Biochemist: The target is a putative transcriptional regulator, possibly just one domain of it: MAKRPLTIPDSELDVLKVLWDRGQATVREVLETLRTAGRQWSYATVATLLDRLETKGVVTSDRSELAFVYRPAITTQEVRQKRVNNLVEKLYQGETGLLVLHLLKSHPLDARQAKEVQSVLEEMTGDASRKRGNDSSPSA

Our starting binder is this nanobody: QVQLQESGGGLVQAGGSLRLSCAASGSDISDNNVGWYRQAPGKQREFVAISLSRGNQYAGSVKGRFTISRDNAKNTVYLQMNSLEPEDTAVYYCNVLIDDEEYWGQGTQVTVSA

Folding the sequences together gives this model.
């Protein structure tokens, strides 16, 4: 099978979050949870979304019961990475730098976070080997 | 554009059988899950069956009597309804989810007389 990026749309993520919160669920349990949160999906839609997640290897099902019971097979961190990759492709045309700039401009960083970001940028550009001039530069 | 058209409804006596069809146009639904719903007068629309890639599912009230199947060459999904009861009287709708949008047919009337 060809290696393709795993894509998890918002609709499938909503369903997967229910499984993470509950540990496991049937289609009806997912449906009822989502209706309580204001999502007006049909049974067929929820069943389809779970089926898609299972085909992607993101969930598994136990079919020994009258109703199928689904469980997550992928972690929250793995999904975060997939979603960030998708966002970059869809809204920033694959240009990760545009997303980074957007986030930095719209969300202030504390000093620790800023230092961590600076360090990562230096590693990416090789700036870790370049020194800014000391305060003791000749013109000072 | 995606369109679904149900057919095969009609009047049938209790204990009888009907086969409903849901023909799709505007998109190939071979890789899509197709569901069936029904709505009796004065009641909310309720789930009947769905064709899933990893196994079909049925409402408890129809399990063992109704069977969903598909003919991908005709881009069509079927609902075989056996041992029909007056409580099965309803308008039957098919639906499909394509690119996170639900598409519904116009419905076909099934009437089961005592």
């Amino acid at each position: 099978m060809a290696k393709r990026p795993l894509t998890i749309p918002d609709s499938e993520l909503d369903v997967l979050k229910v499984l993470w919160d509950r540990g496991q669920a049937t289609v009806r349990e997912v449906l009822e949870t989502l209706r309580t949160a204001g999502r007006q999906w049909s049974y067929a839609t929820v069943a389809t979304l779970l089926d898609r997640l299972e085909t992607k290897g993101v969930v598994t099902s136990d079919r020994s019961e009258l109703a199928f019971v689904y469980r997550p097979a992928i972690t929250t961190q793995e999904v975060r990475q997939k979603r960030v990759n998708n966002l970059v492709e869809k809204l920033y045309q694959g240009e990760t730098g545009l997303l980074v700039l957007h986030l930095l401009k719209s969300h202030p960083l504390d000093a620790r976070q800023a230092k961590e970001v600076q360090s990562v940028l230096e590693e990416m550009t090789g700036d870790a080997s370049r020194k800014r001039g000391n305060d003791s530069s000749p013109s000072a | 554009q995606v369109q679904l058209q149900e057919s095969g409804g009609g009047l049938v006596q209790a204990g009888g059988s009907l086969r409903l069809s849901c023909a799709a146009s505007g998109s190939d639904i071979s890789d899509n899950n197709v569901g069936w719903y029904r709505q009796a007068p004065g009641k909310q629309r309720e789930f009947v069956a769905i064709s899933l890639s990893r196994g079909n599912q049925y409402a408890g009230s129809v399990k063992g009597r109704f069977t969903i199947s598909r003919d991908n060459a005709k881009n069509t999904v079927y609902l075989q309804m056996n041992s029909l009861e007056p409580e099965d009287t309803a308008v039957y709708y098919c639906n499909v989810l394509i690119d996170d949008e639900e598409y519904w047919g116009q419905g076909t009337q099934v009437t089961v007389s005592a």

Where does it sit?

Structural biologist: Mainly on a helical stretch of the target from Y43 to T55, with S11, S42 and the strand residues R63, F68 and Y70 around it. The binder uses its CDR loops and some framework. Numbering is sequential along each chain, not by an antibody scheme. Every structure and binding effect here is computed, not measured.

Biochemist: Suppose we substitute R to H at position 54, in CDR2. What happens to binding?

Structural biologist: It would likely improve. The arginine forms a salt bridge with target E54 but sits near the like charge of target R63. Histidine keeps the backbone hydrogen bonds to target D51 and R63, still rests against E54, and adds packing and hydrogen bonds with target T55. Those gains and the relief from repulsion may outweigh the lost salt bridge. This variant becomes the current lead.

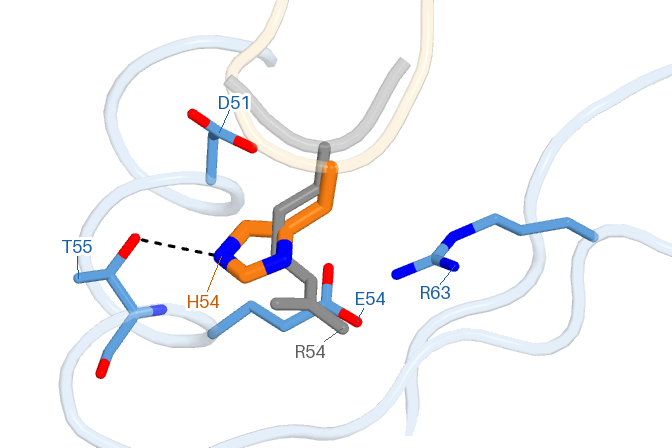
R to H at position 54 near target D51, E54, T55 and R63, with the old side chain gray, the new one orange and the target's residues blue. Throughout, dashed lines are the polar contacts of just the one model drawn; some don't hold up in repeat predictions, and the text doesn't count them.

Biochemist: What would you expect from N to A at position 32, S to K at position 53 and Q to W at position 57 together?

Structural biologist: Much weaker binding, probably, as no reliable complex emerges. In the current lead, N32 of CDR1 only grazes target R52. In CDR2, S53 hydrogen-bonds to target D51, while Q57 bonds to target Y43 and Y70 and leans on F68. The bulkier replacements may not fit, but no single substitution can be blamed.

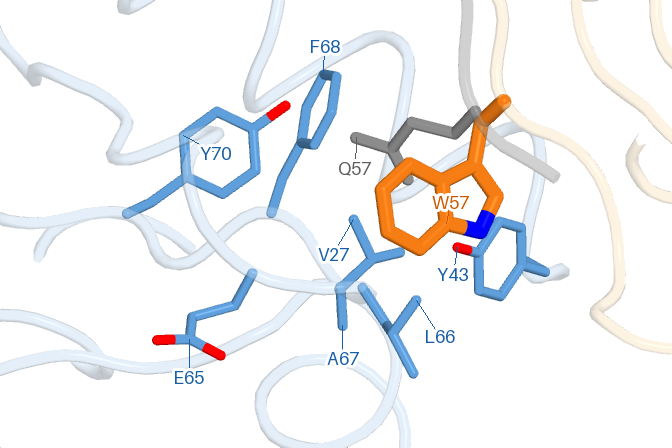
Q to W at position 57, with target Y43, F68 and Y70.

Biochemist: Does L to I at position 52 cost us anything?

Structural biologist: Yes, binding is predicted to weaken. This CDR2 leucine lies against target A47 and D51, whereas isoleucine reaches only D51. Binder H54 also loses its hydrogen bond to the backbone of target T55. Branching closer to the backbone may be the wrong shape for reaching A47. Leucine stays.

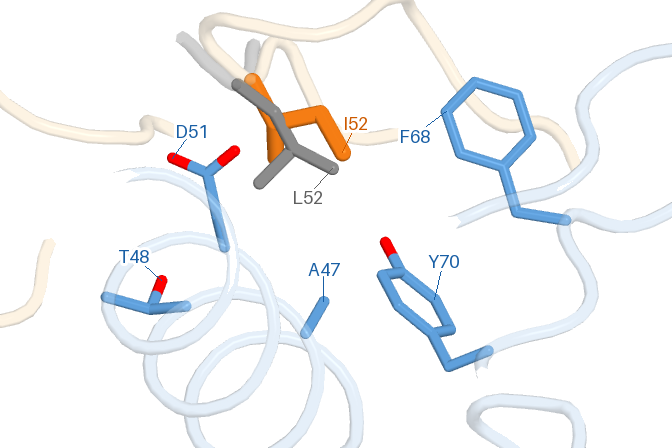
L to I at position 52, with target A47, T48 and D51.

Biochemist: Suppose N to Y at position 33, in CDR1, were introduced. What then?

Structural biologist: Probably little change. Like asparagine, tyrosine touches target T48 and hydrogen-bonds to D51. Its ring also lies against target D51 and R52, but the extra contact brings no predicted benefit, so we keep N33.

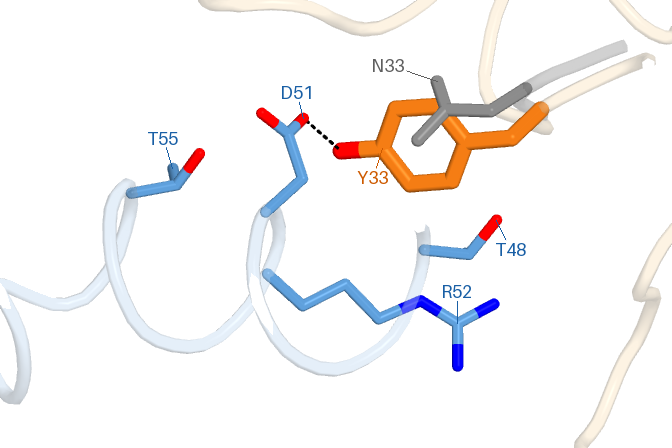
N to Y at position 33, with target T48, D51 and R52.

Biochemist: What would you expect from S to Y at position 53, G to I at position 55 and L to A at position 97?

Structural biologist: Far weaker binding, likely, with no dependable placement on the target. Binder S53 bonds to target D51, G55 just brushes target F68, and L97 of CDR3 covers target T45 and T48. Crowding CDR2 could hurt, as could removing that hydrophobic cover, and this variant cannot separate them. The current lead stands.

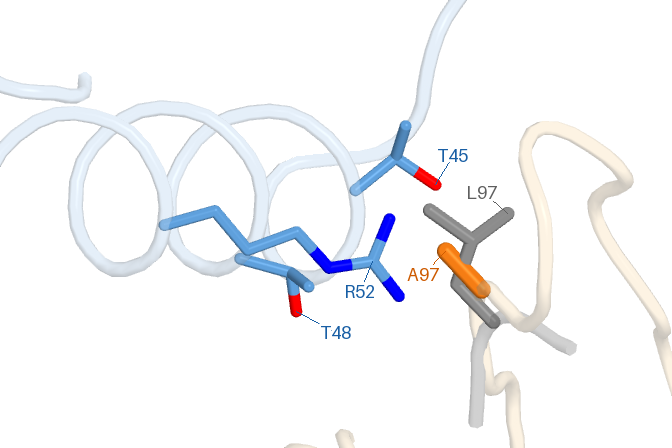
L to A at position 97, with target T45, T48 and R52.

Biochemist: Is there any cost to combining N to Q at position 32, L to R at position 52 and N to F at position 95?

Structural biologist: No, the prediction is a gain. Binder R52 keeps leucine's contacts with target A47 and D51, and adds hydrogen bonds to the A47 backbone and to Y70, as suits a long chain with a polar tip. In CDR3, F95 settles against target A44, which asparagine hardly reached. Q32 remains marginal. Binder S53 loses its side-chain bond to D51, and Q57 lets go of target F68 and Y70. The credit belongs to the set, and all three enter the current lead.

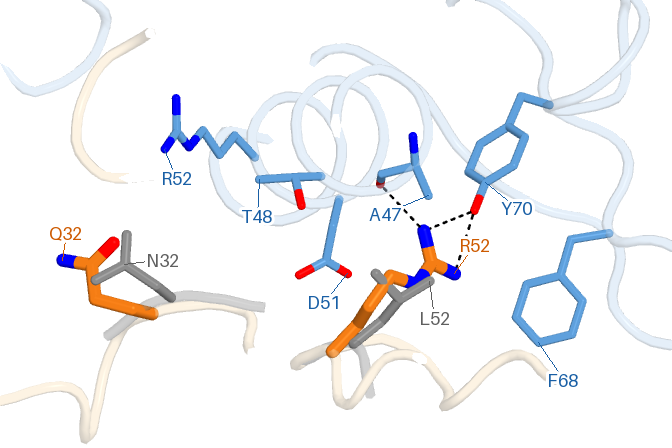
L to R at position 52 and N to Q at position 32, with target A47, D51, R52 and Y70.

Biochemist: Suppose we introduce N to P at position 33. How does binding respond?

Structural biologist: It would probably weaken sharply, and no convincing complex is found. Asparagine and tyrosine both touch target T48 and bond to D51. Proline cannot donate a hydrogen bond and constrains the backbone, either of which might explain it. N33 stays.

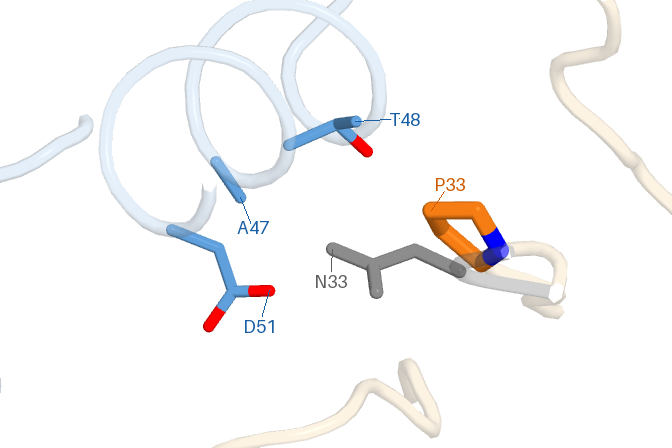
N to P at position 33, with target A47, T48 and D51.

Biochemist: What would you expect from S to E at position 53, H to Y at position 54 and F to Q at position 95?

Structural biologist: Expect weaker binding. Binder E53 makes no lasting contact, perhaps because an acid is unwelcome beside target D51. Y54 rests on target D51 and R63 but lacks histidine's hydrogen bonds. Q95 trades packing on target A44 for bonds to S42 and T45. Binder R52 gains a salt bridge to D51 but loses its bond to A47. The causes are entangled, and none of these is kept.

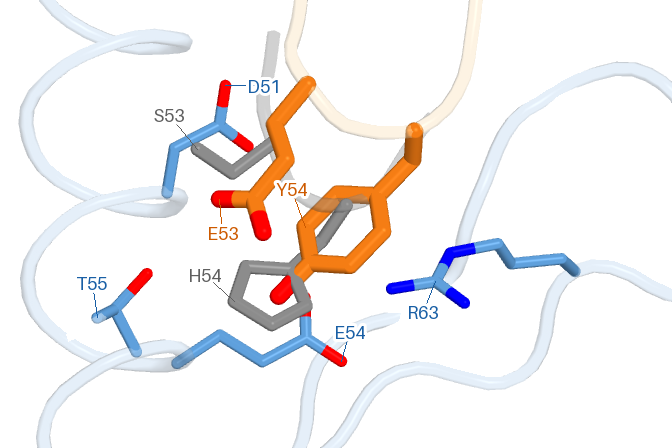
H to Y at position 54 and S to E at position 53, with target D51, E54, T55 and R63.

Biochemist: Does H to R at position 54 cost us anything in the current lead?

Structural biologist: Yes, a large loss is predicted, with no trustworthy binding mode. Histidine's contacts with target D51, E54 and T55 are given up. The starting binder did dock with arginine here, so context matters. With binder R52 now nearby as well as target R63, there may be too much positive charge. We keep histidine.

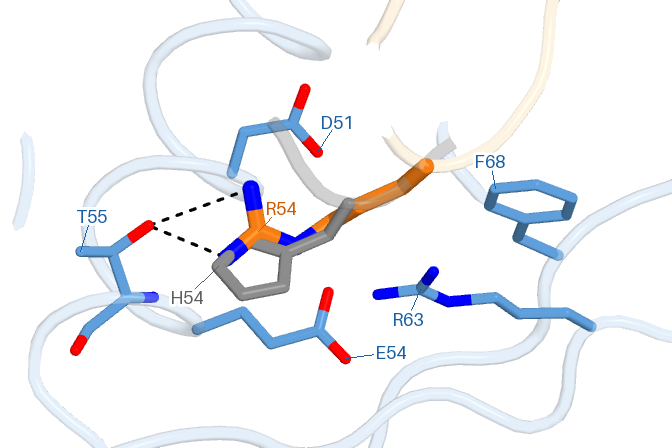
H to R at position 54, with target D51, E54, T55 and R63.

Biochemist: Suppose D to S at position 100, in CDR3, were introduced. What happens?

Structural biologist: Probably very little. Aspartate hydrogen-bonds to target S11 and forms a salt bridge with target R52, while serine merely skims S11. The contacts don't explain why that loss is tolerated. D100 stays.

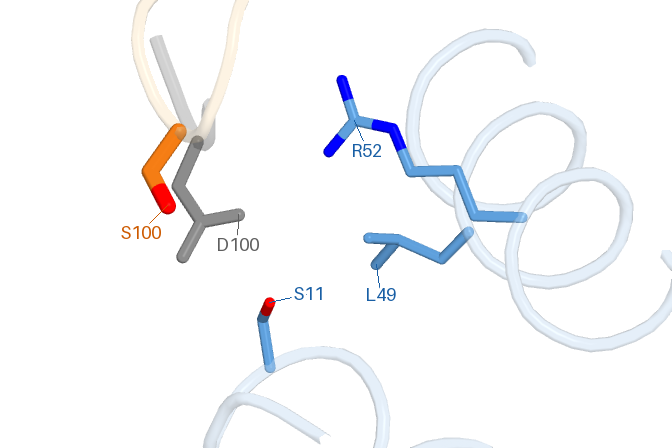
D to S at position 100, with target S11, L49 and R52.

Biochemist: What would you expect from R to L at position 52, Q to I at position 57 and F to N at position 95?

Structural biologist: Roughly unchanged binding is expected. Binder L52 still touches target A47 and D51 but gives up arginine's hydrogen bonds, and N95 hardly reaches target A44. Meanwhile I57 exchanges a hydrogen bond to target Y43 for packing against Y43 and F68, and binder S53 regains its side-chain bond to D51. Gains and losses may cancel. The current lead is unchanged.

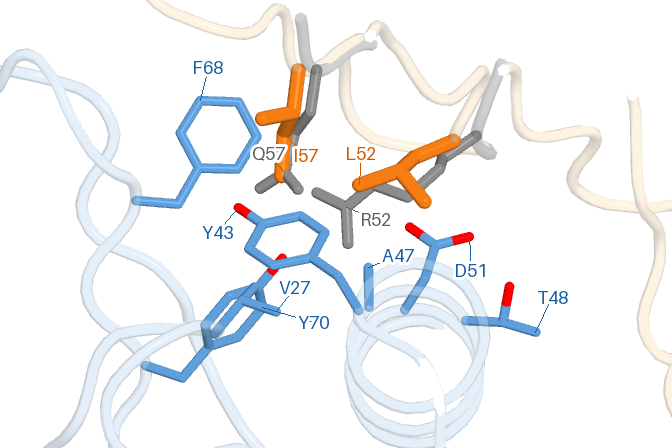
R to L at position 52 and Q to I at position 57, with target Y43, A47, D51, F68 and Y70.

Biochemist: Does H to G at position 54 cost us binding?

Structural biologist: Yes, a great deal, by prediction. Glycine only grazes target R63 and F68, and histidine's contacts with target D51, E54 and T55 vanish. Even binder S53 loses its backbone bond to D51, suggesting that histidine also holds the loop in place. A new salt bridge from binder R52 to D51 does not compensate, so H54 remains.

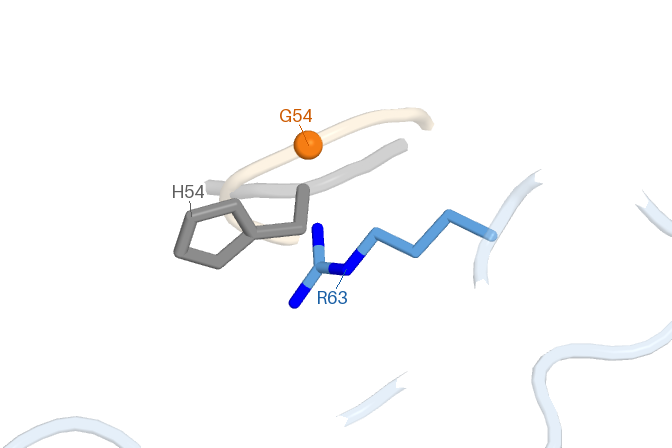
H to G at position 54, with the old binder laid onto the new pose and target R63 drawn.

Biochemist: Suppose Q to I at position 57 goes in alone. What happens to binding?

Structural biologist: It would likely improve. Glutamine's hydrogen bond to target Y43 gives way to packing against both Y43 and F68, and those aromatic rings plausibly favor a hydrophobic neighbor. This becomes the current lead. Since the same substitution gave no predicted gain alongside L52 and N95, binder R52, F95 or both probably contribute.

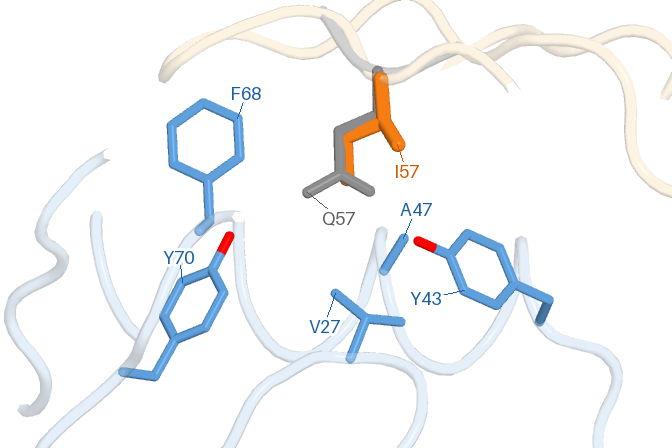
Q to I at position 57, with target Y43, F68 and Y70.

Biochemist: What would you expect from D to S at position 99, in CDR3?

Structural biologist: Expect about the same binding. Both residues hydrogen-bond to target R52 through their backbone, so the side chain seems to matter little. New contacts from binder K63 to target E65, and from binder L97 to target L49, bring no clear gain. We keep D99.

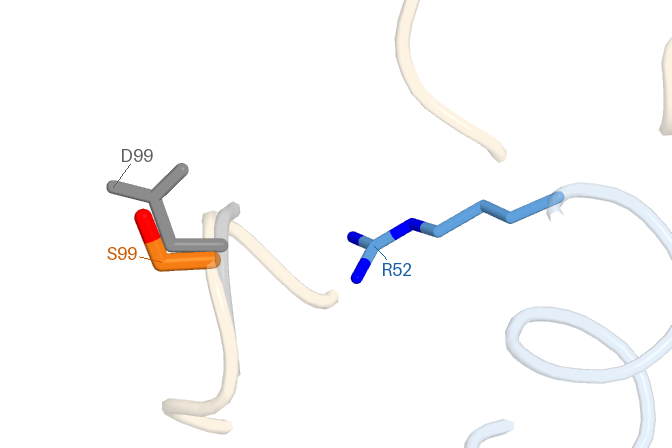
D to S at position 99, with target R52.

Biochemist: Does L to I at position 97 cost us anything?

Structural biologist: No, binding is predicted to hold. Leucine covers target T45 and T48, whereas isoleucine covers A44 and T48. The backbone bonds from binder positions 97 and 99 to target R52 disappear, while binder N33 gains a bond to T48. The exchange looks even, and L97 stays.

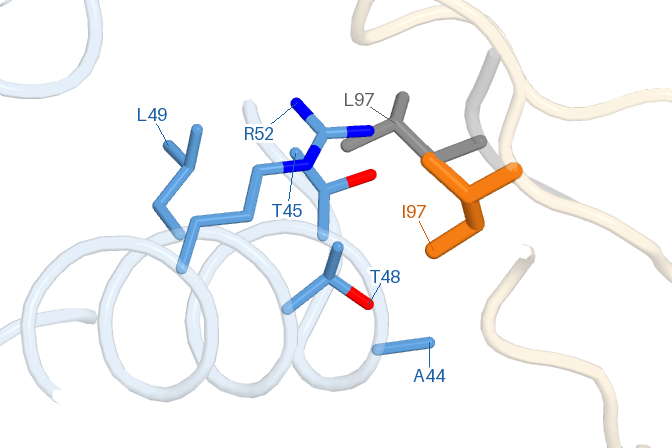
L to I at position 97, with target A44, T45, T48 and R52.

Biochemist: Suppose we substitute L to V at position 97. What then?

Structural biologist: Probably little change. Valine touches only target T48 and loses the backbone bond to target R52, but binder N33, Y37 and E102 gain hydrogen bonds to target T48, S42 and T45, respectively. Hydrophobic contact with T48, shared by all three aliphatic residues, may be enough. Leucine is retained.

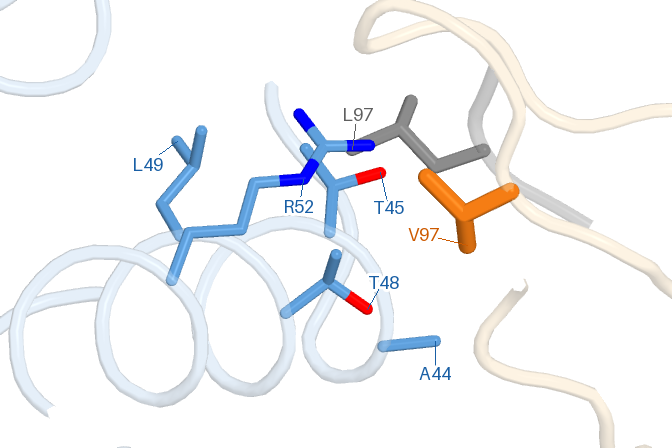
L to V at position 97, with target A44, T45, T48 and R52.

Biochemist: Which design is best overall?

Structural biologist: The one carrying Q32, R52, H54, I57 and F95. It is predicted to bind far better than the start, although its modelled interface is only moderately confident. Its sequence is: QVQLQESGGGLVQAGGSLRLSCAASGSDISDQNVGWYRQAPGKQREFVAISRSHGNIYAGSVKGRFTISRDNAKNTVYLQMNSLEPEDTAVYYCFVLIDDEEYWGQGTQVTVSA

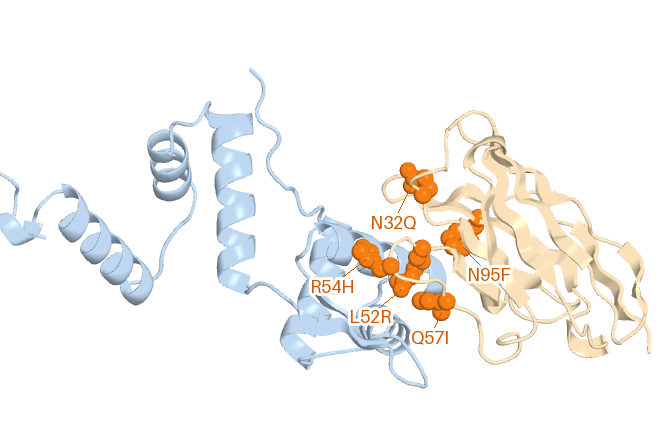
The whole final complex, with the target pale blue, the binder pale orange and the side chains that differ from the start as orange spheres.

Biochemist: So what does this target want from a binder?

Structural biologist: The predictions put most weight on CDR2. They favor histidine at binder position 54, against target D51, E54 and T55, and a hydrophobic isoleucine at 57, against target Y43 and F68. They also favor arginine at 52, reaching target A47 and Y70, with phenylalanine at 95 over target A44, though those two are supported only jointly.

Position 33 accepts asparagine or tyrosine as a hydrogen-bond partner for target D51, and 97 accepts leucine, isoleucine or valine over target T48. The acids at 99 and 100 can each give way to serine.

The predictions argue against proline at 33, isoleucine at 52, and glycine or arginine at 54. Keeping S53 and G55 small also looks prudent, although larger residues there appear only in combined substitutions.